A phenylalanine on a beta strand sits amid the binding site of this target, a SnoaL-like domain-containing protein from Pseudonocardiaceae. All structures and outcomes here are computed predictions, not measurements.

Target sequence: MVTTHPANGHHPNVQVLRALYADLSSIGRYTTDDVVLHRADRTVENPQPIVGRDEVIAHETAFVEVTNGTLVMDVEHIASNDNFGAVFGVIRLKQPRPTVMPFCGLWRFENGKIAEHWENAYDPPALLQVLTEPASPS

Starting minibinder: KKADWKKQMLEIILEIIVEMLDEDDKDTLKALKQFLEQLAQQFSADDSDDKEFVKEIEDIMDDDEIEEWRKKRKKR

Structure prediction before any mutation:
């Protein structure tokens, strides 16, 4: 059933976000050309966003690859309206080493396409440390 | 246009907060409030529109405001 609500869990943008969190490498299907992504490890002093569909695809694909296919984005709460969506849940991964961490994804939409995304992790330095462990450099 | 999506962001965040309260998920709510504090810091420049947005974010993290909103939504 499709309804015309200002915000709810049944909004079409919710379906986009559910599909995306089930397969992060597919993010390019849902974005504008000039999408902006704000990394979980950003700081006030170093905010450097990722800009562009290809760059965002590469970012999400690297996350999937560095976790060797063990990454699960376990969605617990999700809602969206026409212009903004939010997802809260738990990052679960087993490689490079077992990690469980709450996350929040904030998503801005333009006409059903993702225009901007803020990644948030509960402990960004801890997540970065796991994702950069030495199993990958050689 | 940008002002509109900020209001919609706050509405969605409030909806999720109320859902967390209805499920008695206080640890998850604490994590979400921490995420909102980080977001507010990124908008705390001298721009007056950003100052209003930061104040609205801080207001929705206020437990009394959340309970008033929650009671309002329950009657739907």
């Amino acid at each position: 059933m499709v309804t015309t609500h200002p915000a709810n869990g049944h909004h079409p943008n919710v379906q986009v976000l559910r599909a995306l969190y089930a397969d992060l490498s597919s993010i390019g299907r849902y974005t504008t050309d000039d999408v902006v992504l704000h990394r979980a490890d950003r700081t006030v002093e170093n905010p450097q966003p990722i800009v562009g569909r290809d760059e965002v695809i590469a970012h999400e694909t690297a996350f999937v690859e560095v976790t060797n296919g063990t990454l699960v984005m376990d969605v617990e709460h999700i809602a969206s309206n026409d212009n903004f969506g939010a997802v809260f849940g738990v990052i679960r991964l087993k490689q490079p080493r077992p990690t469980v961490m709450p996350f929040c994804g904030l998503w801005r939409f333009e006409n059903g396409k993702i225009a901007e995304h803020w990644e948030n992790a509960y402990d960004p330095p801890a997540l970065l440390q796991v994702l950069t462990e030495p199993a990958s450099p050689s | 246009k940008k002002a509109d999506w900020k209001k919609q962001m706050l509405e969605i965040i409030l909806e999720i907060i109320v859902e967390m309260l209805d499920e008695d998920d206080k640890d998850t709510l604490k994590a979400l409030k921490q995420f909102l504090e980080q977001l507010a810091q990124q908008f705390s420049a001298d721009d007056s529109d950003d100052k209003e947005f930061v104040k609205e974010i801080e207001d929705i993290m206020d437990d009394d405001e959340i309970e008033e909103w929650r009671k309002k939504r329950k009657k739907r």

That phenylalanine, the target's F88, is ringed by binder residues M20, T28, A31, L32 and F35. The binder's first helix follows the target from H77 to A86, and its second reaches across to Y122. Each round modifies the baseline, the best design so far.

Round 1 makes W5H, Q8Y and E19L in the first helix, and predicted binding is far weaker. In the baseline, W5 lies against target R108 and W118, Q8 hydrogen-bonds to target N81 and N83, and E19 to target H77. The variant cannot be placed reliably, so which loss matters is unclear.

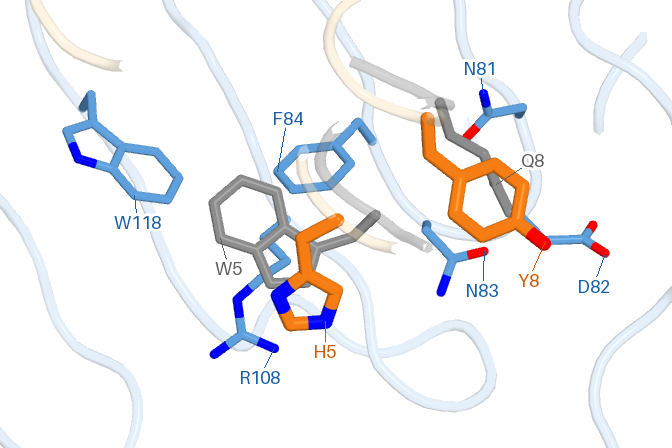
Q8Y and W5H near target N81, N83, R108 and W118, with old side chains gray, new ones orange and target residues blue. The close-ups each come from a single predicted structure, whose polar contacts are dashed; the text follows the consensus of the predictions, so the two can differ.

Round 2 combines Q8Y, F35V and Q38H. Computed binding goes down sharply, leaving no dependable pose. Valine is probably too short to replace F35, which spans target F88, P102 to C104 and N120 to Y122. Q38 only grazes the target, but losing the Q8 amide could also contribute.

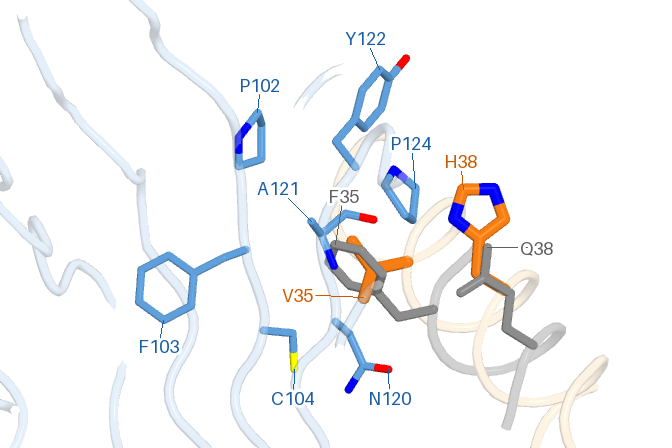
F35V and Q38H beside target P102, C104, N120 and Y122.

Round 3 pairs I16V with E19W and is expected to hurt. Valine trims a side chain resting on target H77, A79 and A86, while tryptophan replaces a hydrogen-bond partner of that histidine. The new pose is too uncertain to separate these effects.

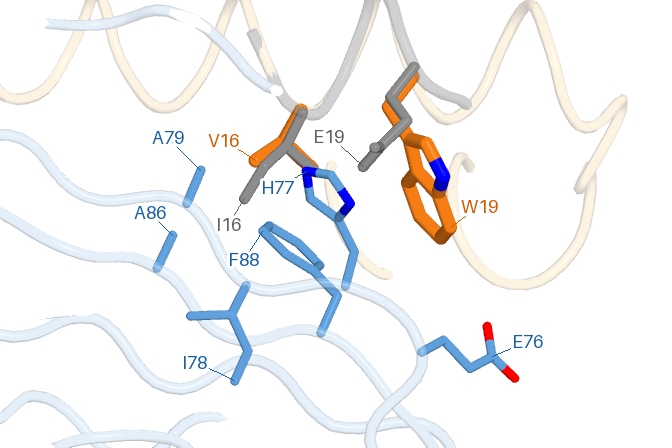
I16V and E19W near target H77, A79 and A86.

With I12V and E65Y in round 4, the modelled interface improves, and both enter the baseline. V12 keeps isoleucine's contacts with target A79 to N81, F84 and A86. Position 65, in the fourth helix, has no lasting target contact either way. A smaller residue may fit better at 12, but the contacts do not explain the gain.

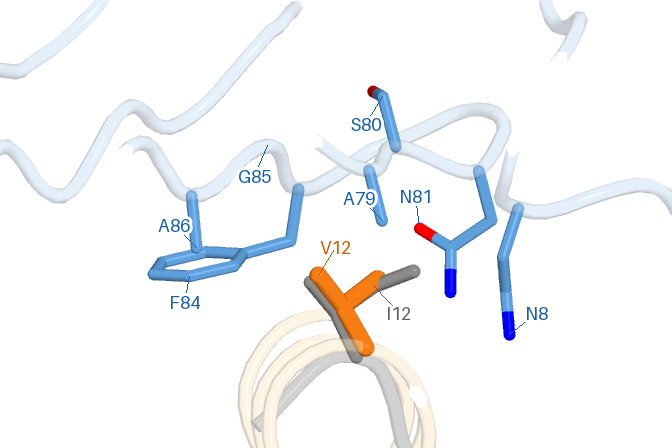
I12V against target A79, N81, F84 and A86.

Round 5 brings E19Q, L32T and F43L, and predicted binding is weaker. Q19 loses the hydrogen bond to target H77, and loop residue 43 leaves target W118. T32 still meets target F88, though with a smaller, more polar side chain. Together these seem to outweigh a new hydrogen bond from T28 to target E76.

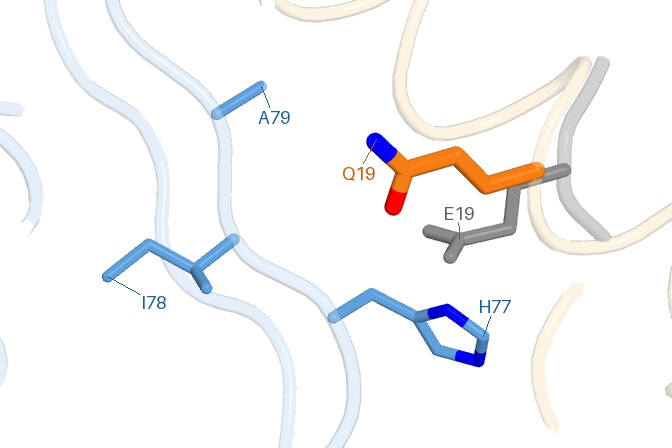
E19Q beside target H77, I78 and A79.

In round 6, M20F alone is predicted to be damaging. Methionine touches both H77 and F88 of the target; phenylalanine keeps only H77, and neighbouring E19 loses its hydrogen bond there. The rigid ring presumably fits this space less well than a flexible chain.

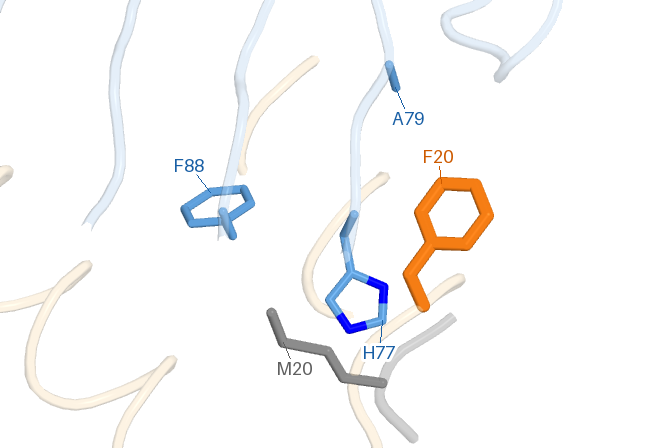
M20F near target H77 and F88.

Round 7 applies I16A, E19K and M20Q, and the modelled interface deteriorates badly. All three original residues touch target H77. No trustworthy pose emerges, but reduced hydrophobic surface and a reversed charge around that histidine are plausible causes.

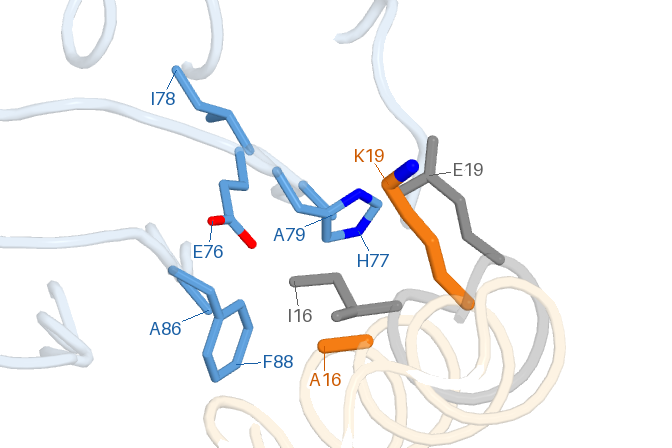
I16A and E19K near target E76, H77 and A79.

Round 8 tests L39F in the second helix. Computed binding goes up, and F39 joins the baseline. Leucine touches target L106, whereas phenylalanine also reaches target W118. The larger aromatic side chain likely covers this hydrophobic patch more fully.

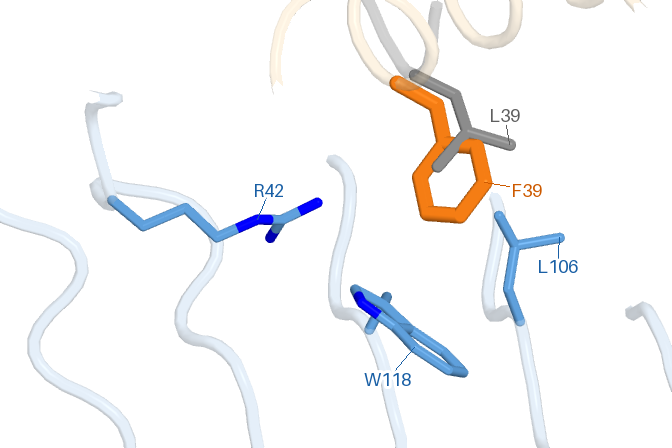
L39F with target R42, L106 and W118.

Round 9 introduces L32K, and predicted binding is much weaker. Lysine abandons leucine's contact with target F88 for a salt bridge to target E76, and binder T28 also comes off F88. The ion pair apparently cannot repay the disturbed packing around the ring.

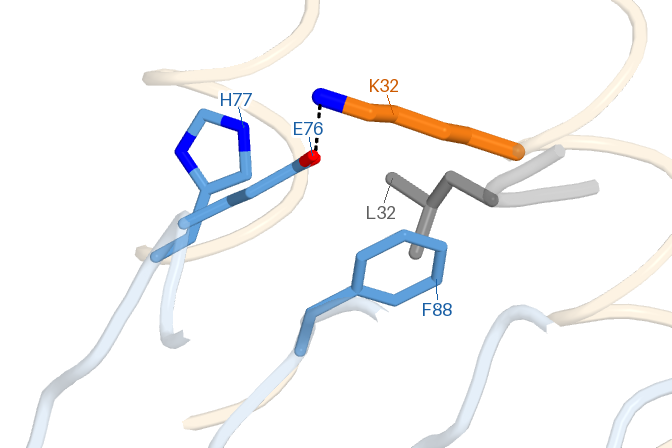
L32K near target E76, H77 and F88, with the old binder overlaid on the new pose.

Round 10, F39A, is expected to hurt considerably. Contacts with target L106 and W118 disappear, presumably because a methyl group cannot reach them. At this position the predictions put phenylalanine above leucine, with alanine far below phenylalanine.

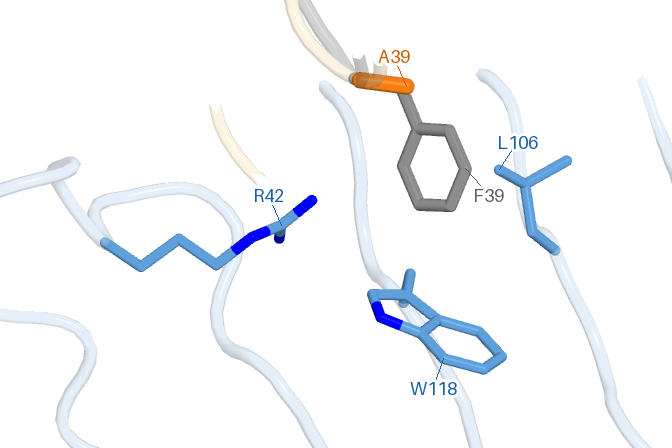
F39A with target R42, L106 and W118.

In round 11, I16L is predicted to be tolerated, with essentially no change, and the baseline keeps I16. Both isomers touch target H77, I78, A79 and A86, suggesting that hydrophobic bulk matters more here than branching.

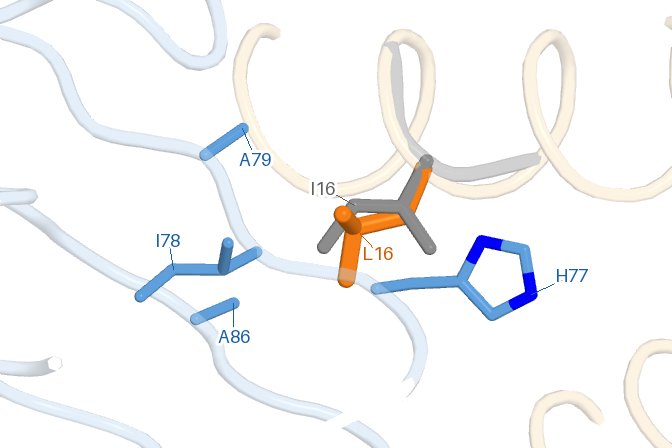
I16L against target H77, I78, A79 and A86.

Round 12 joins I16L to L32K, and computed binding goes down steeply. L16 shifts toward target V87 and F88. K32 stays on F88, but binder A31 leaves it, and E19 loses its hydrogen bond to target H77. Given the two single substitutions, lysine is the likely cause.

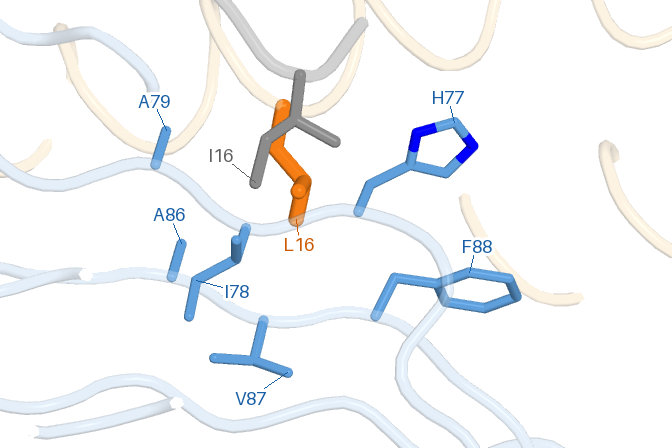
I16L near target H77, A86, V87 and F88.

Round 13 combines D24N, L32K and F39A and is predicted to be very damaging. Loop position 24 makes no lasting target contact. K32 bonds to target E76 and H77 and still touches F88, but binder T28 and A31 leave that ring. A39 trades target L106 and W118 for C104 and N120. The new contacts seem a poor exchange for the hydrophobic cover lost.

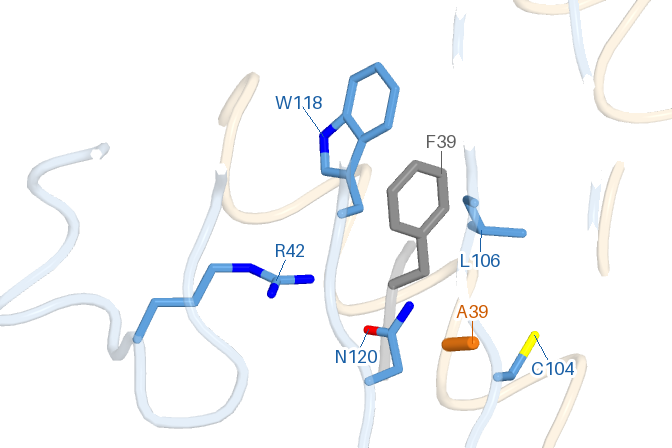
F39A among target C104, L106, W118 and N120.

After Q8A, E23L and F39P in round 14, predicted binding is far weaker, with no reliable pose. Alanine cannot make Q8's side-chain hydrogen bonds to target N83, and proline removes the ring at 39 while probably distorting the helix. E23 only brushes target H77, so it may matter less.

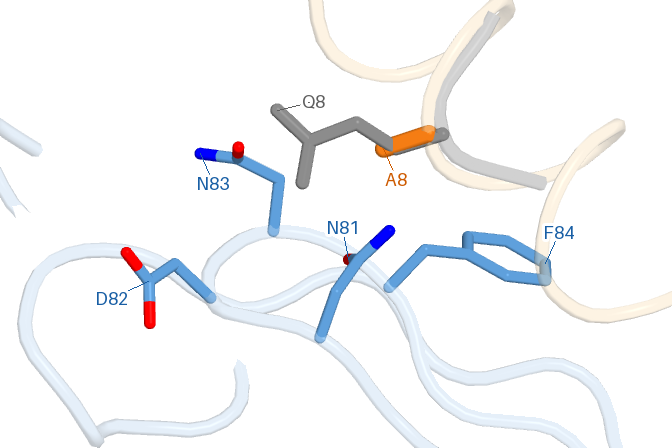
Q8A beside target N81, D82, N83 and F84.

Round 15 makes V12S, E23Q and F35M. The set is predicted to be advantageous and becomes the baseline. S12 keeps only target G85 from valine's broad footprint, Q23 remains marginal, and M35 retains all of phenylalanine's partners. Binder I13, A31 and L32 gain contacts with target L106, P102 and C104, respectively. The helices may settle more snugly, though no single substitution can be credited.

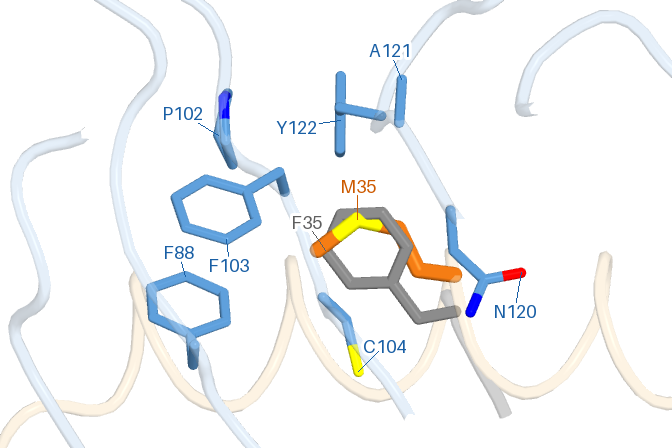
F35M among target F88, P102, C104 and Y122.

Round 16 tries E15Y, I16Q and L32I, and the modelled interface deteriorates greatly. The binder shifts: position 15 loses target A7, Q16 only skims target A86, and I32 loses target F88 and C104. E19 also parts from target H77. A polar amide at 16 or beta-branching at 32 could be responsible, but neither is isolated.

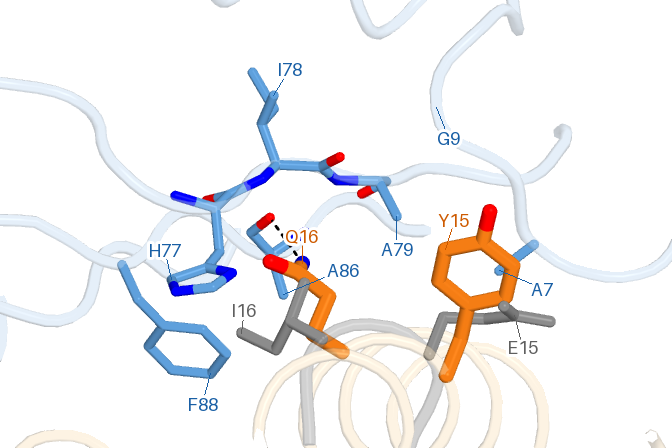
I16Q and E15Y near target A7, H77, A79 and A86.

The best design is the baseline from round 15, carrying I12S, E23Q, F35M, L39F and E65Y relative to the start. Its predicted binding is far stronger, and its interface is modelled with confidence.

Final sequence: KKADWKKQMLESILEIIVEMLDQDDKDTLKALKQMLEQFAQQFSADDSDDKEFVKEIEDIMDDDYIEEWRKKRKKR

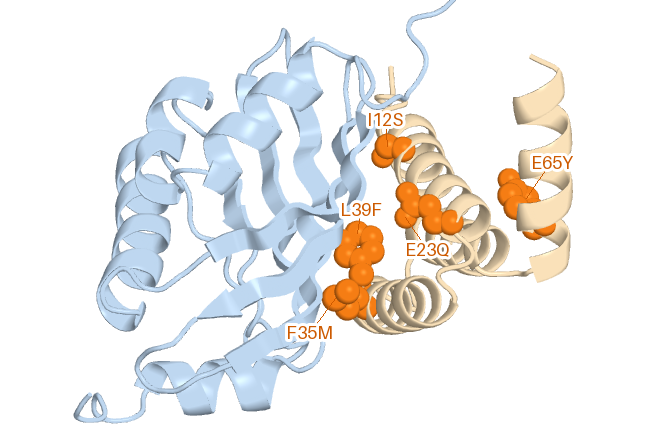
The final complex, with the target pale blue, the binder pale orange and side chains that differ from the start as orange spheres.

The predictions favor a hydrophobic face, built from two helices, over the target's strands. The clearest preferences are phenylalanine at binder position 39 for target L106 and W118, leucine at 32 for target F88, and flexible methionine at 20 between target H77 and F88. Position 16 accepts isoleucine or leucine. Methionine or phenylalanine at 35 spans the patch from target F88 to Y122, and position 12 can be small, although that evidence comes from combined substitutions.

Around this core, the favored designs keep W5 against target R108 and W118, Q8 hydrogen-bonded to target N81 and N83, and E19 to target H77. The predictions argue against lysine at 32, even when it forms a salt bridge, alanine at 39 and phenylalanine at 20. Less directly, they disfavor proline at 39 and smaller or polar residues at 16.